# A nanobody against translation initiation factor 1A

The target is translation initiation factor 1A from Methanoplanus: MEFLASYKGNNNPGEAIIRVKLPNKKKDEIFATADLMLGANHIRVRCYDGITRTGRIKGKIKKRVWIREGDVLIVVPWSFQDEKCDIIYRYTRPQVEWLRKNKYI

Our starting nanobody, numbered sequentially rather than by an antibody scheme, is: QVQLVETGGGLVQTGGSLRLSCKASGRTSRIYVNGWFRQAPGKERDFVAKILAINGDTTYADSVKGRFTISRDNASNMVYLLMNNLKPEDTAVYYCAAIRGGYLLSDNAELYDYWGQGTQVTVSS

In silico complex, binder last:
């Protein structure tokens, strides 16, 4: 079960609450940032545990999401090849702003 | 699982210095934060310092700013606490601690997943 938190944008009362997904510790999900596009759906990512990994973009976000250098991601390191991970989520800029303001990143 | 073991505690005179070491062993990947806490007799465990794995940013309790320095050596899985200009009120058992994954929230001890057994620091007047 993912943790969800509310987001209110721009101090505008009555705007829709935007939910911000958080990494699930029980699923080994961690924050990362996109460092370098490697091609063929692979990205070098700097993970929040301080380890740089080769991330593979998972199929369901492949066609819907454009990842750029500096984007904040959720990744899952591989169990037996810790230098690799799956990229499962990309945050939008308002979501990253919320994460920073609330000290999640 | 991760084991944390502190060393370097001892008896030191006021104004002296000590460096505490924390060796991490086991599955040390996915640790976001390394921290130091201390507990004086009859008191709650207090935050001392933390360091973020991703970028090395540090945070200190007000009572130790300018006197204590936390650092991390990723190659050796070591975390250090250099304590300068020690005062009797620094006397406590010092614990190293770590947060595995999740969130980078502050100095709340409840967020730390792994703890060492502690090392005694005694500062005599």
């Amino acid at each position: 079960m993912e943790f969800l938190a509310s987001y209110k944008g721009n101090n505008n009362p009555g705007e829709a609450i935007i939910r911000v997904k958080l990494p699930n510790k029980k699923k080994d999900e961690i924050f990362a940032t996109a460092d370098l596009m490697l091609g063929a759906n692979h990205i070098r990512v700097r993970c929040y545990d301080g380890i740089t990994r080769t991330g593979r973009i998972k199929g369901k976000i492949k066609k819907r999401v454009w990842i750029r250098e500096g984007d904040v991601l959720i990744v899952v390191p591989w169990s037996f090849q810790d230098e690799k991970c799956d990229i499962i989520y990309r945050y939008t800029r308002p979501q990253v702003e919320w994460l920073r303001k609330n000290k999640y990143i | 699982q991760v084991q944390l073991v502190e060393t370097g505690g001892g008896l030191v005179q006021t104004g002296g210095s000590l460096r505490l070491s924390c060796k991490a062993s086991g599955r040390t990947s996915r640790i976001y934060v390394n921290g130091w806490f201390r507990q004086a007799p009859g008191k709650e465990r207090d935050f001392v310092a933390k360091i973020l794995a991703i970028n090395g940013d540090t945070t200190y309790a007000d009572s130790v700013k300018g006197r204590f320095t936390i650092s991390r050596d990723n190659a050796s899985n070591m975390v250090y606490l250099l304590m300068n200009n020690l005062k009797p009120e620094d006397t406590a058992v010092y614990y190293c601690a770590a947060i595995r994954g999740g969130y980078l929230l502050s100095d709340n001890a409840e967020l730390y997943d792994y703890w060492g057994q502690g090392t005694q620091v005694t500062v005599s007047s």

The structures and binding effects we discuss all come from computation, not measurement.

1. We begin with Tyr32→Arg and Ile54→Val, and predicted affinity falls far below the starting design's. In the original binder, Tyr32 of CDR1 lies against the target's Ile30, Phe31, Tyr48 and Asp49 and hydrogen-bonds to the Phe31 backbone, while Ile54 of CDR2 meets target Arg46 and Tyr48. The variant cannot be placed reliably. A charge may suit that largely hydrophobic patch poorly, though the valine could also contribute.

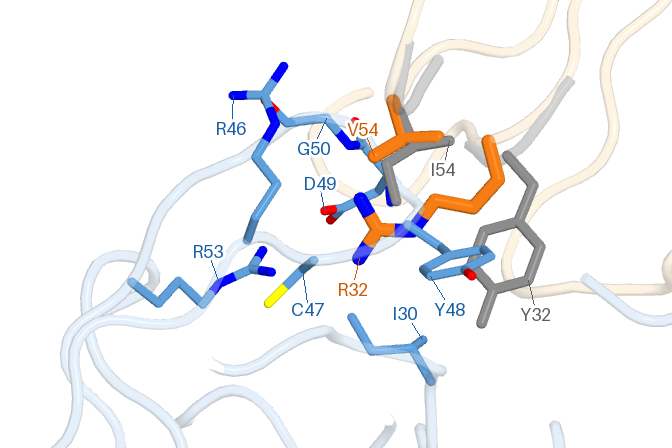
Tyr32→Arg and Ile54→Val overlaid on the earlier pose, with old side chains gray, new ones orange, and target residues including Ile30, Arg46 and Tyr48 blue. Here and below, any dashes link polar atoms that lie close in one sampled model; the description keeps to bonds found in a majority of the models.

2. With Tyr32→Arg and Tyr103→Arg, the modelled association seems to deteriorate sharply. The binder's Tyr103, in CDR3, starts out against target Leu22 and Tyr104. Two interface rings thus give way to flexible cations, which plausibly costs hydrophobic contact, but we have no dependable structure to confirm it.

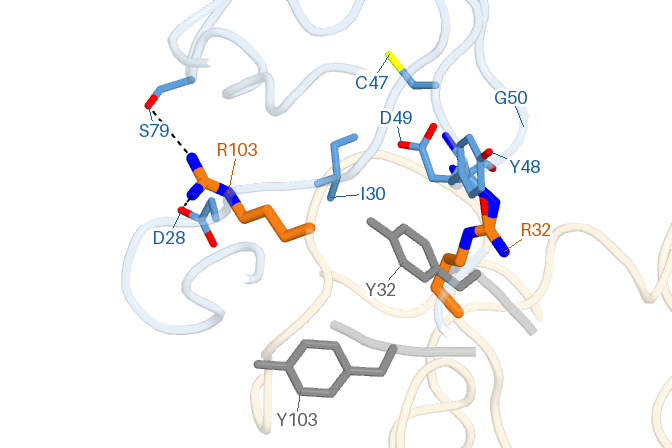
Tyr32→Arg and Tyr103→Arg, with target Asp28, Ile30, Tyr48 and Asp49.

3. Predicted affinity for the Ile54→Ala, Leu105→Arg variant goes down steeply. The binder's Ala54 still touches target Tyr48, but its backbone hydrogen bond moves there from Arg46. In CDR3, Arg105 rests against target Lys103, as leucine does. The clearer change is in CDR2, although we cannot assign the loss to either swap.

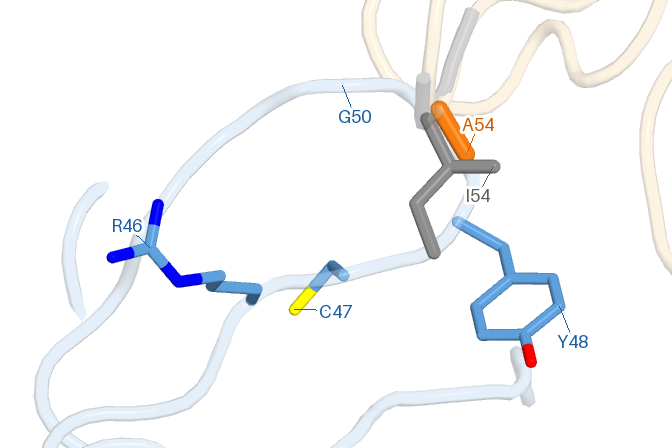
Ile54→Ala, with target Arg46, Cys47 and Tyr48.

4. Introduced together, Val33→Ala, Asn34→Thr and Leu105→Tyr are an improvement for predicted binding. The binder's Tyr105 keeps the contact with target Lys103, adds a backbone-to-backbone hydrogen bond to it, and reaches target Ile105. Binder Ile54 also settles against target Arg46. CDR1 positions 33 and 34 make no lasting target contact before or after, so any contribution from them is probably indirect. We carry all three swaps forward.

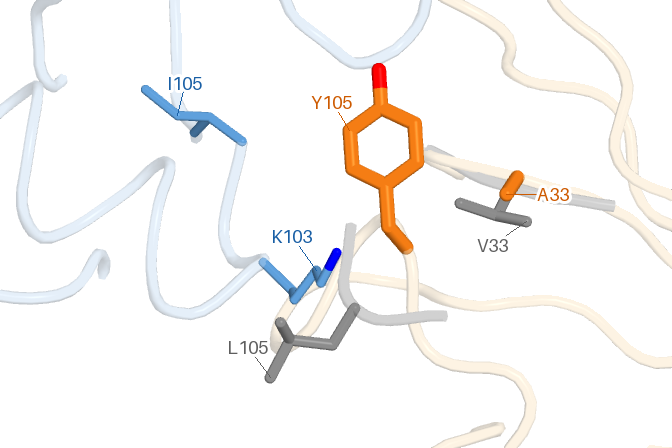
Leu105→Tyr and Val33→Ala, with the old binder overlaid on the new pose beside target Lys103 and Ile105.

5. When Arg100→Leu and Tyr103→His enter the running best, computed binding is greatly weakened. Arg100 in CDR3 forms a salt bridge with target Asp28 and a hydrogen bond to the target's Lys25 backbone; leucine only grazes that lysine. Binder His103 preserves the contact and hydrogen bond with target Tyr104, so the missing arginine is the likelier cause. New contacts from binder Arg30 to target Asp49 and binder Ile54 to target Cys47 do not compensate.

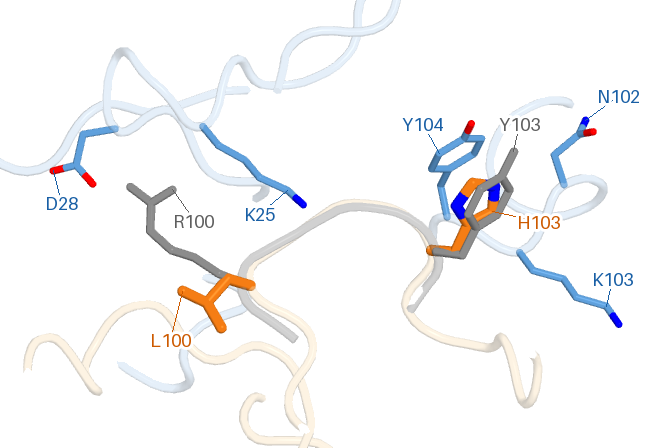
Arg100→Leu and Tyr103→His, with target Lys25, Asp28 and Tyr104.

6. In models of the complex, the Tyr32→Val, Asp113→Tyr variant binds far less favorably than the running best. Its position on the target is uncertain. Valine may be too short to cover target Ile30, Phe31 and Tyr48, and tyrosine cannot reproduce the salt bridge from CDR3's Asp113 to target Lys25.

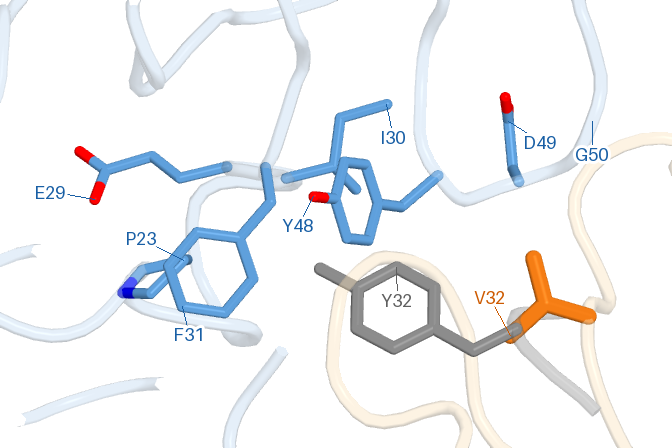
Tyr32→Val, with target Ile30, Phe31 and Tyr48.

7. For Arg30→Lys with Tyr103→Trp, the affinity prediction is a large decline from the running best. Arg30 in CDR1 forms salt bridges with target Asp28 and Asp82 and leans on Pro77. Lysine keeps the charge but lacks arginine's broad, forked tip, while tryptophan adds bulk beside target Tyr104. Either could matter, and no reliable arrangement emerges to tell us more.

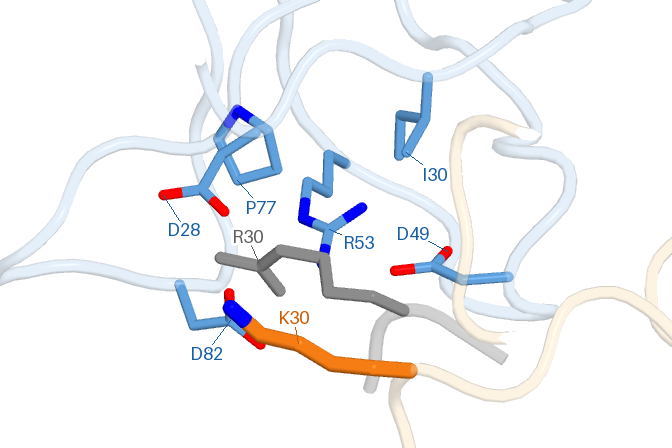
Arg30→Lys, with target Asp28, Pro77 and Asp82.

8. With Ile99→Leu and Tyr103→Pro, both in CDR3, the modelled association seems to improve. The binder's Pro103 stays against target Tyr104 but gives up the hydrogen bond, and neither residue at binder position 99 steadily touches the target. The contacts do not explain the gain; perhaps proline stiffens the loop in a useful shape. Both swaps stay.

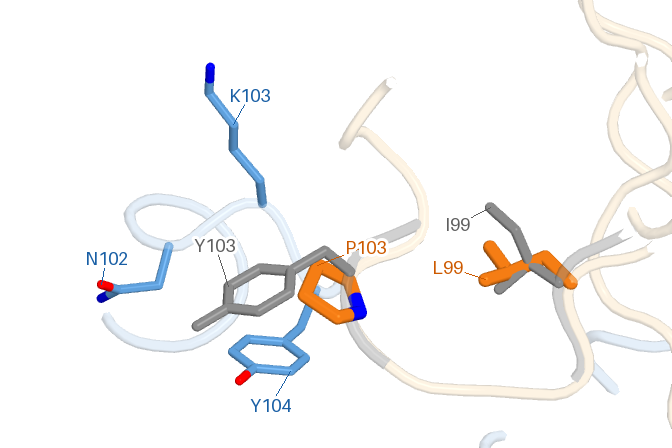
Ile99→Leu and Tyr103→Pro, with target Asn102, Lys103 and Tyr104.

9. Predicted affinity for the Ile31→Trp, Tyr32→Trp, Gly102→Val variant drops a long way. Beforehand, binder Ile31 only brushes target Tyr48 and Asp49, and binder Gly102 skims target Lys25 and Tyr104. Enlarging both along with Tyr32 may crowd CDR1 and CDR3, but the modelled complex is too uncertain to show it.

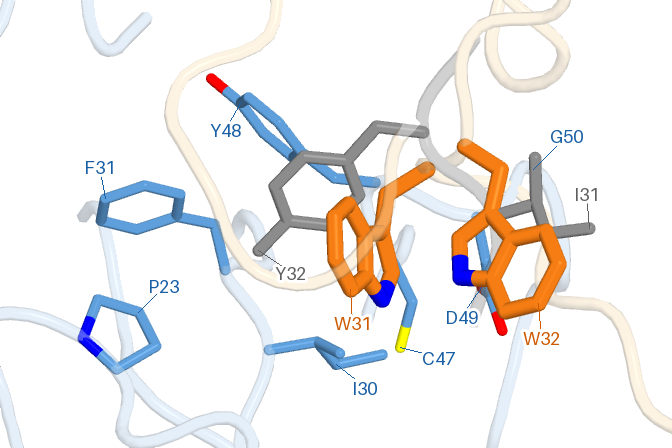
Ile31→Trp and Tyr32→Trp overlaid on the earlier pose, with target Phe31, Tyr48 and Asp49.

10. Introduced into this binder, Tyr32→Met and Leu104→Ile are a neutral change for predicted binding. Binder Met32 retains target Ile30 and Tyr48 but loses Phe31, hydrogen bond included. In CDR3, Ile104 keeps leucine's contact with target Tyr48 and backbone bond to Lys103, and adds target Ile105. A flexible hydrophobic chain can apparently stand in for the ring, at least in this pairing. The running best is unchanged.

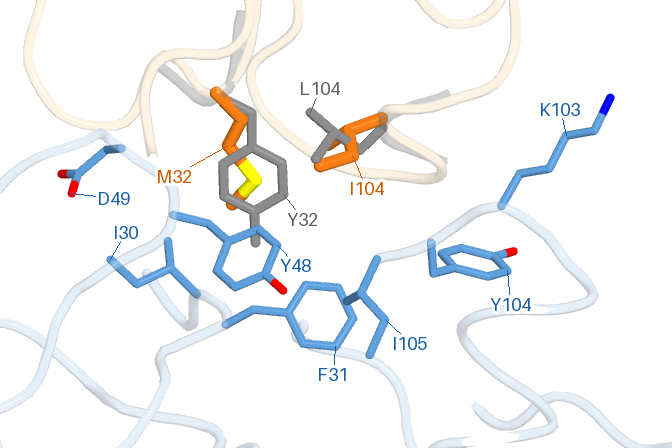
Tyr32→Met and Leu104→Ile, with target Ile30, Phe31, Tyr48 and Ile105.

11. When Ile54→Ala and Pro103→Glu are introduced into the running best, computed binding is weakened. Binder Ala54 still meets target Tyr48 but loses both the contact and the backbone bond with Arg46. Binder Glu103 remains against target Tyr104. The shortened CDR2 side chain is a plausible cause, though removing proline may also loosen CDR3.

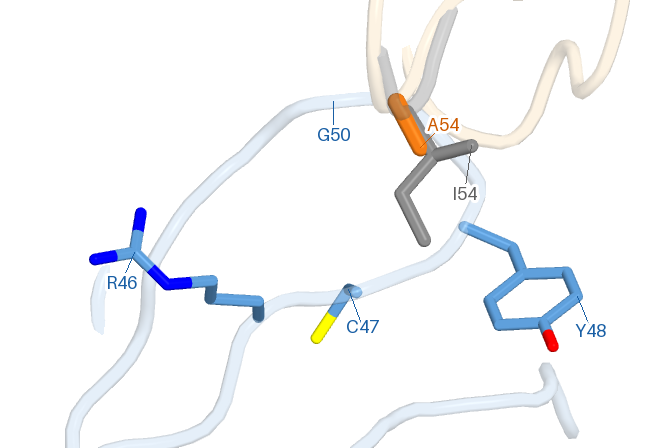
Ile54→Ala, with target Arg46, Cys47, Tyr48 and Gly50.

12. In the modelled complex, the Gly102→Val, Pro103→Trp variant binds much less favorably than the running best. Yet binder Val102 now presses against target Pro23, Phe31 and Tyr104, and binder Trp103 keeps its contact with that tyrosine. These contacts leave the loss unexplained. The loop's shape may depend on the unusual backbone preferences of glycine and proline.

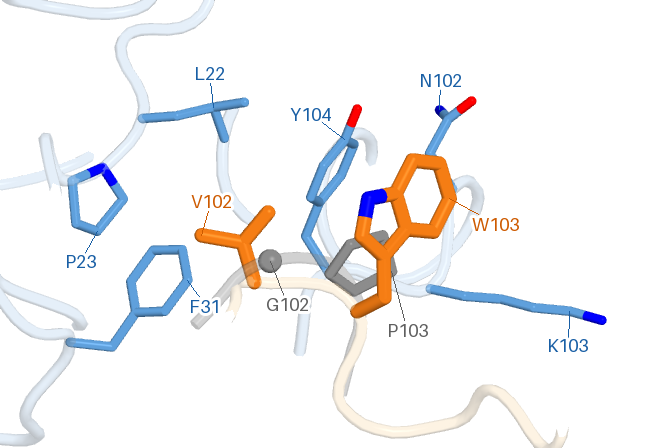
Gly102→Val and Pro103→Trp, with target Pro23, Phe31 and Tyr104.

13. For Leu111→Glu with Asp113→Thr, both in CDR3, the affinity prediction is an improvement over the running best. Binder Glu111 loses leucine's faint touch on target Lys25, and Thr113 trades a salt bridge with that lysine for a glancing contact. Meanwhile, binder Arg100 gains a backbone hydrogen bond to the same lysine. That may reflect a better-seated loop, though we cannot credit either swap alone. We keep both.

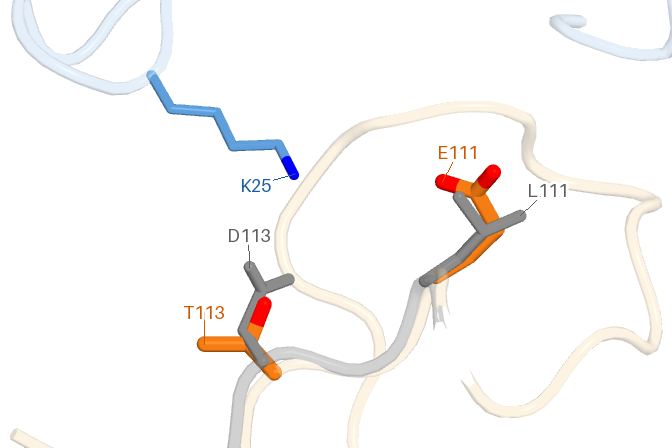
Leu111→Glu and Asp113→Thr, with target Lys25.

14. With Ser29→Leu, Tyr32→Arg and Pro103→Leu, the predicted association seems to deteriorate severely. Ser29 in CDR1 originally sits lightly against target Asp49, Ile51, Arg53 and Asp82. As with the earlier Arg32 binders, no trustworthy placement emerges, which again suggests that the target patch around Ile30 and Phe31 disfavors this charged side chain.

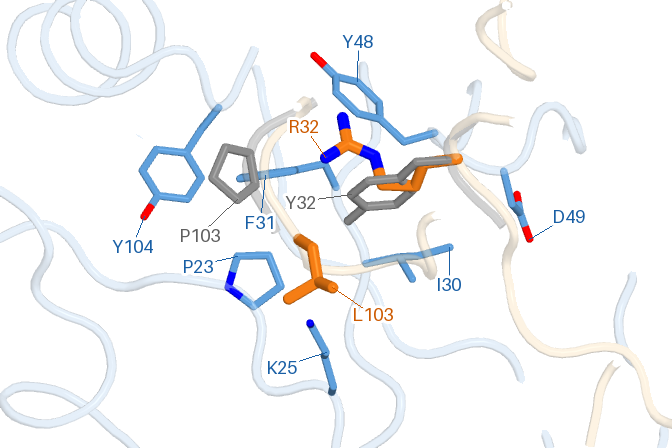
Tyr32→Arg and Pro103→Leu overlaid on the earlier pose, with target Ile30, Phe31 and Tyr104.

15. Predicted affinity for the Gly101→Leu, Tyr105→Arg variant stays about the same. Binder Arg105 preserves tyrosine's contacts with target Lys103 and Ile105, including the backbone bond. In CDR3, Leu101 settles against target Lys25 and Ile30, and Leu104 reaches target Ile105, but binder Arg100 loses its backbone bond to Lys25. Gains and losses may cancel, and neither swap is kept.

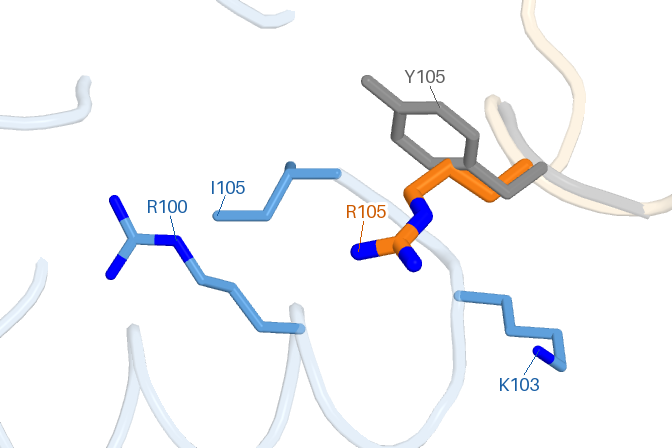
Tyr105→Arg, with the target's Arg100, Lys103 and Ile105.

16. Introduced into CDR1, Ser29→His and Ile31→Asn are a major setback for predicted binding. Both original residues make only marginal contact around target Asp49, and the variant has no well-defined placement. The contacts offer little explanation, though the swaps could disturb the binder's neighboring Arg30 and Tyr32.

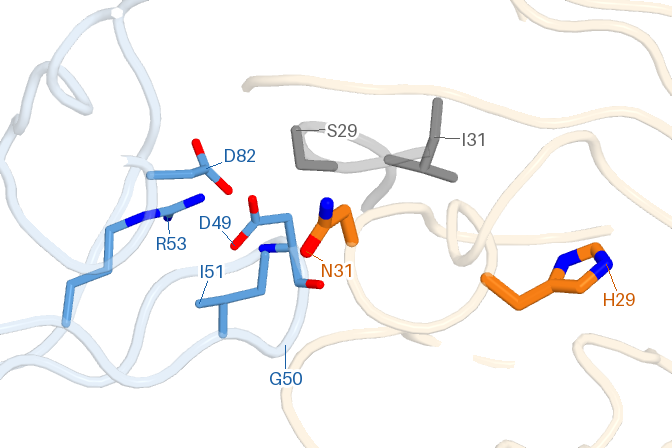
Ser29→His and Ile31→Asn overlaid on the earlier pose, with target Asp49, Arg53 and Asp82.

17. When Pro103→Asp and Tyr105→Gln enter the running best, computed binding is greatly weakened. Binder Asp103 no longer holds target Tyr104, and binder Leu104 loses its backbone bond to that residue. Binder Gln105 still touches target Lys103, but without the backbone bond or the contact with target Ile105. This whole stretch of CDR3 appears to loosen.

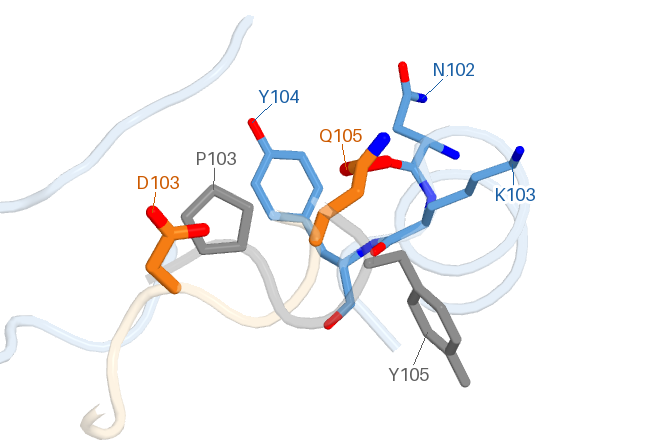
Pro103→Asp and Tyr105→Gln, with the old binder overlaid on the new pose beside target Asn102, Lys103 and Tyr104.

The best design overall comes from step 13 and carries Val33→Ala, Asn34→Thr, Ile99→Leu, Tyr103→Pro, Leu105→Tyr, Leu111→Glu and Asp113→Thr. It is predicted to bind far better than the start, through a confidently modelled interface.

Its sequence is: QVQLVETGGGLVQTGGSLRLSCKASGRTSRIYATGWFRQAPGKERDFVAKILAINGDTTYADSVKGRFTISRDNASNMVYLLMNNLKPEDTAVYYCAALRGGPLYSDNAEEYTYWGQGTQVTVSS

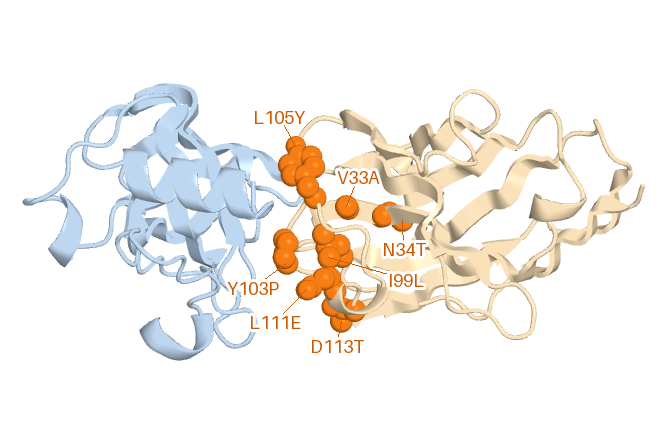
The final complex, with the target pale blue, the binder pale orange, and side chains that differ from the start as orange spheres.

So what does this target want from a binder? Every step combines swaps, so our answers for single positions are inferences. In CDR1 and CDR3, the predictions favor arginines facing the target's acidic residues: binder Arg27, Arg30 and Arg100 all pair with target Asp28, and Arg30 also reaches Asp82. They favor tyrosine at binder position 32, over target Ile30, Phe31 and Tyr48, with methionine tolerated alongside Leu104→Ile. In CDR2, they favor keeping Ile54 against target Arg46 and Tyr48.

Further along CDR3, the preferred binder has Gly102 and Pro103 beside target Tyr104, followed by a branched hydrophobic residue at 104. Binder position 105 does well with tyrosine, or with arginine alongside Gly101→Leu, where it reaches target Ile105 and bonds to the Lys103 backbone. The salt bridge from binder Asp113 appears dispensable.

The predictions disfavor binders that put arginine, valine or tryptophan at 32, shorten Ile54, or replace Arg30, Arg100, Gly102 or Pro103. Variants at Ser29 and Ile31 also fare poorly despite those residues' light contacts. Overall, they seem to favor preserving loop shape and backbone hydrogen bonds over simply adding bulk at the interface.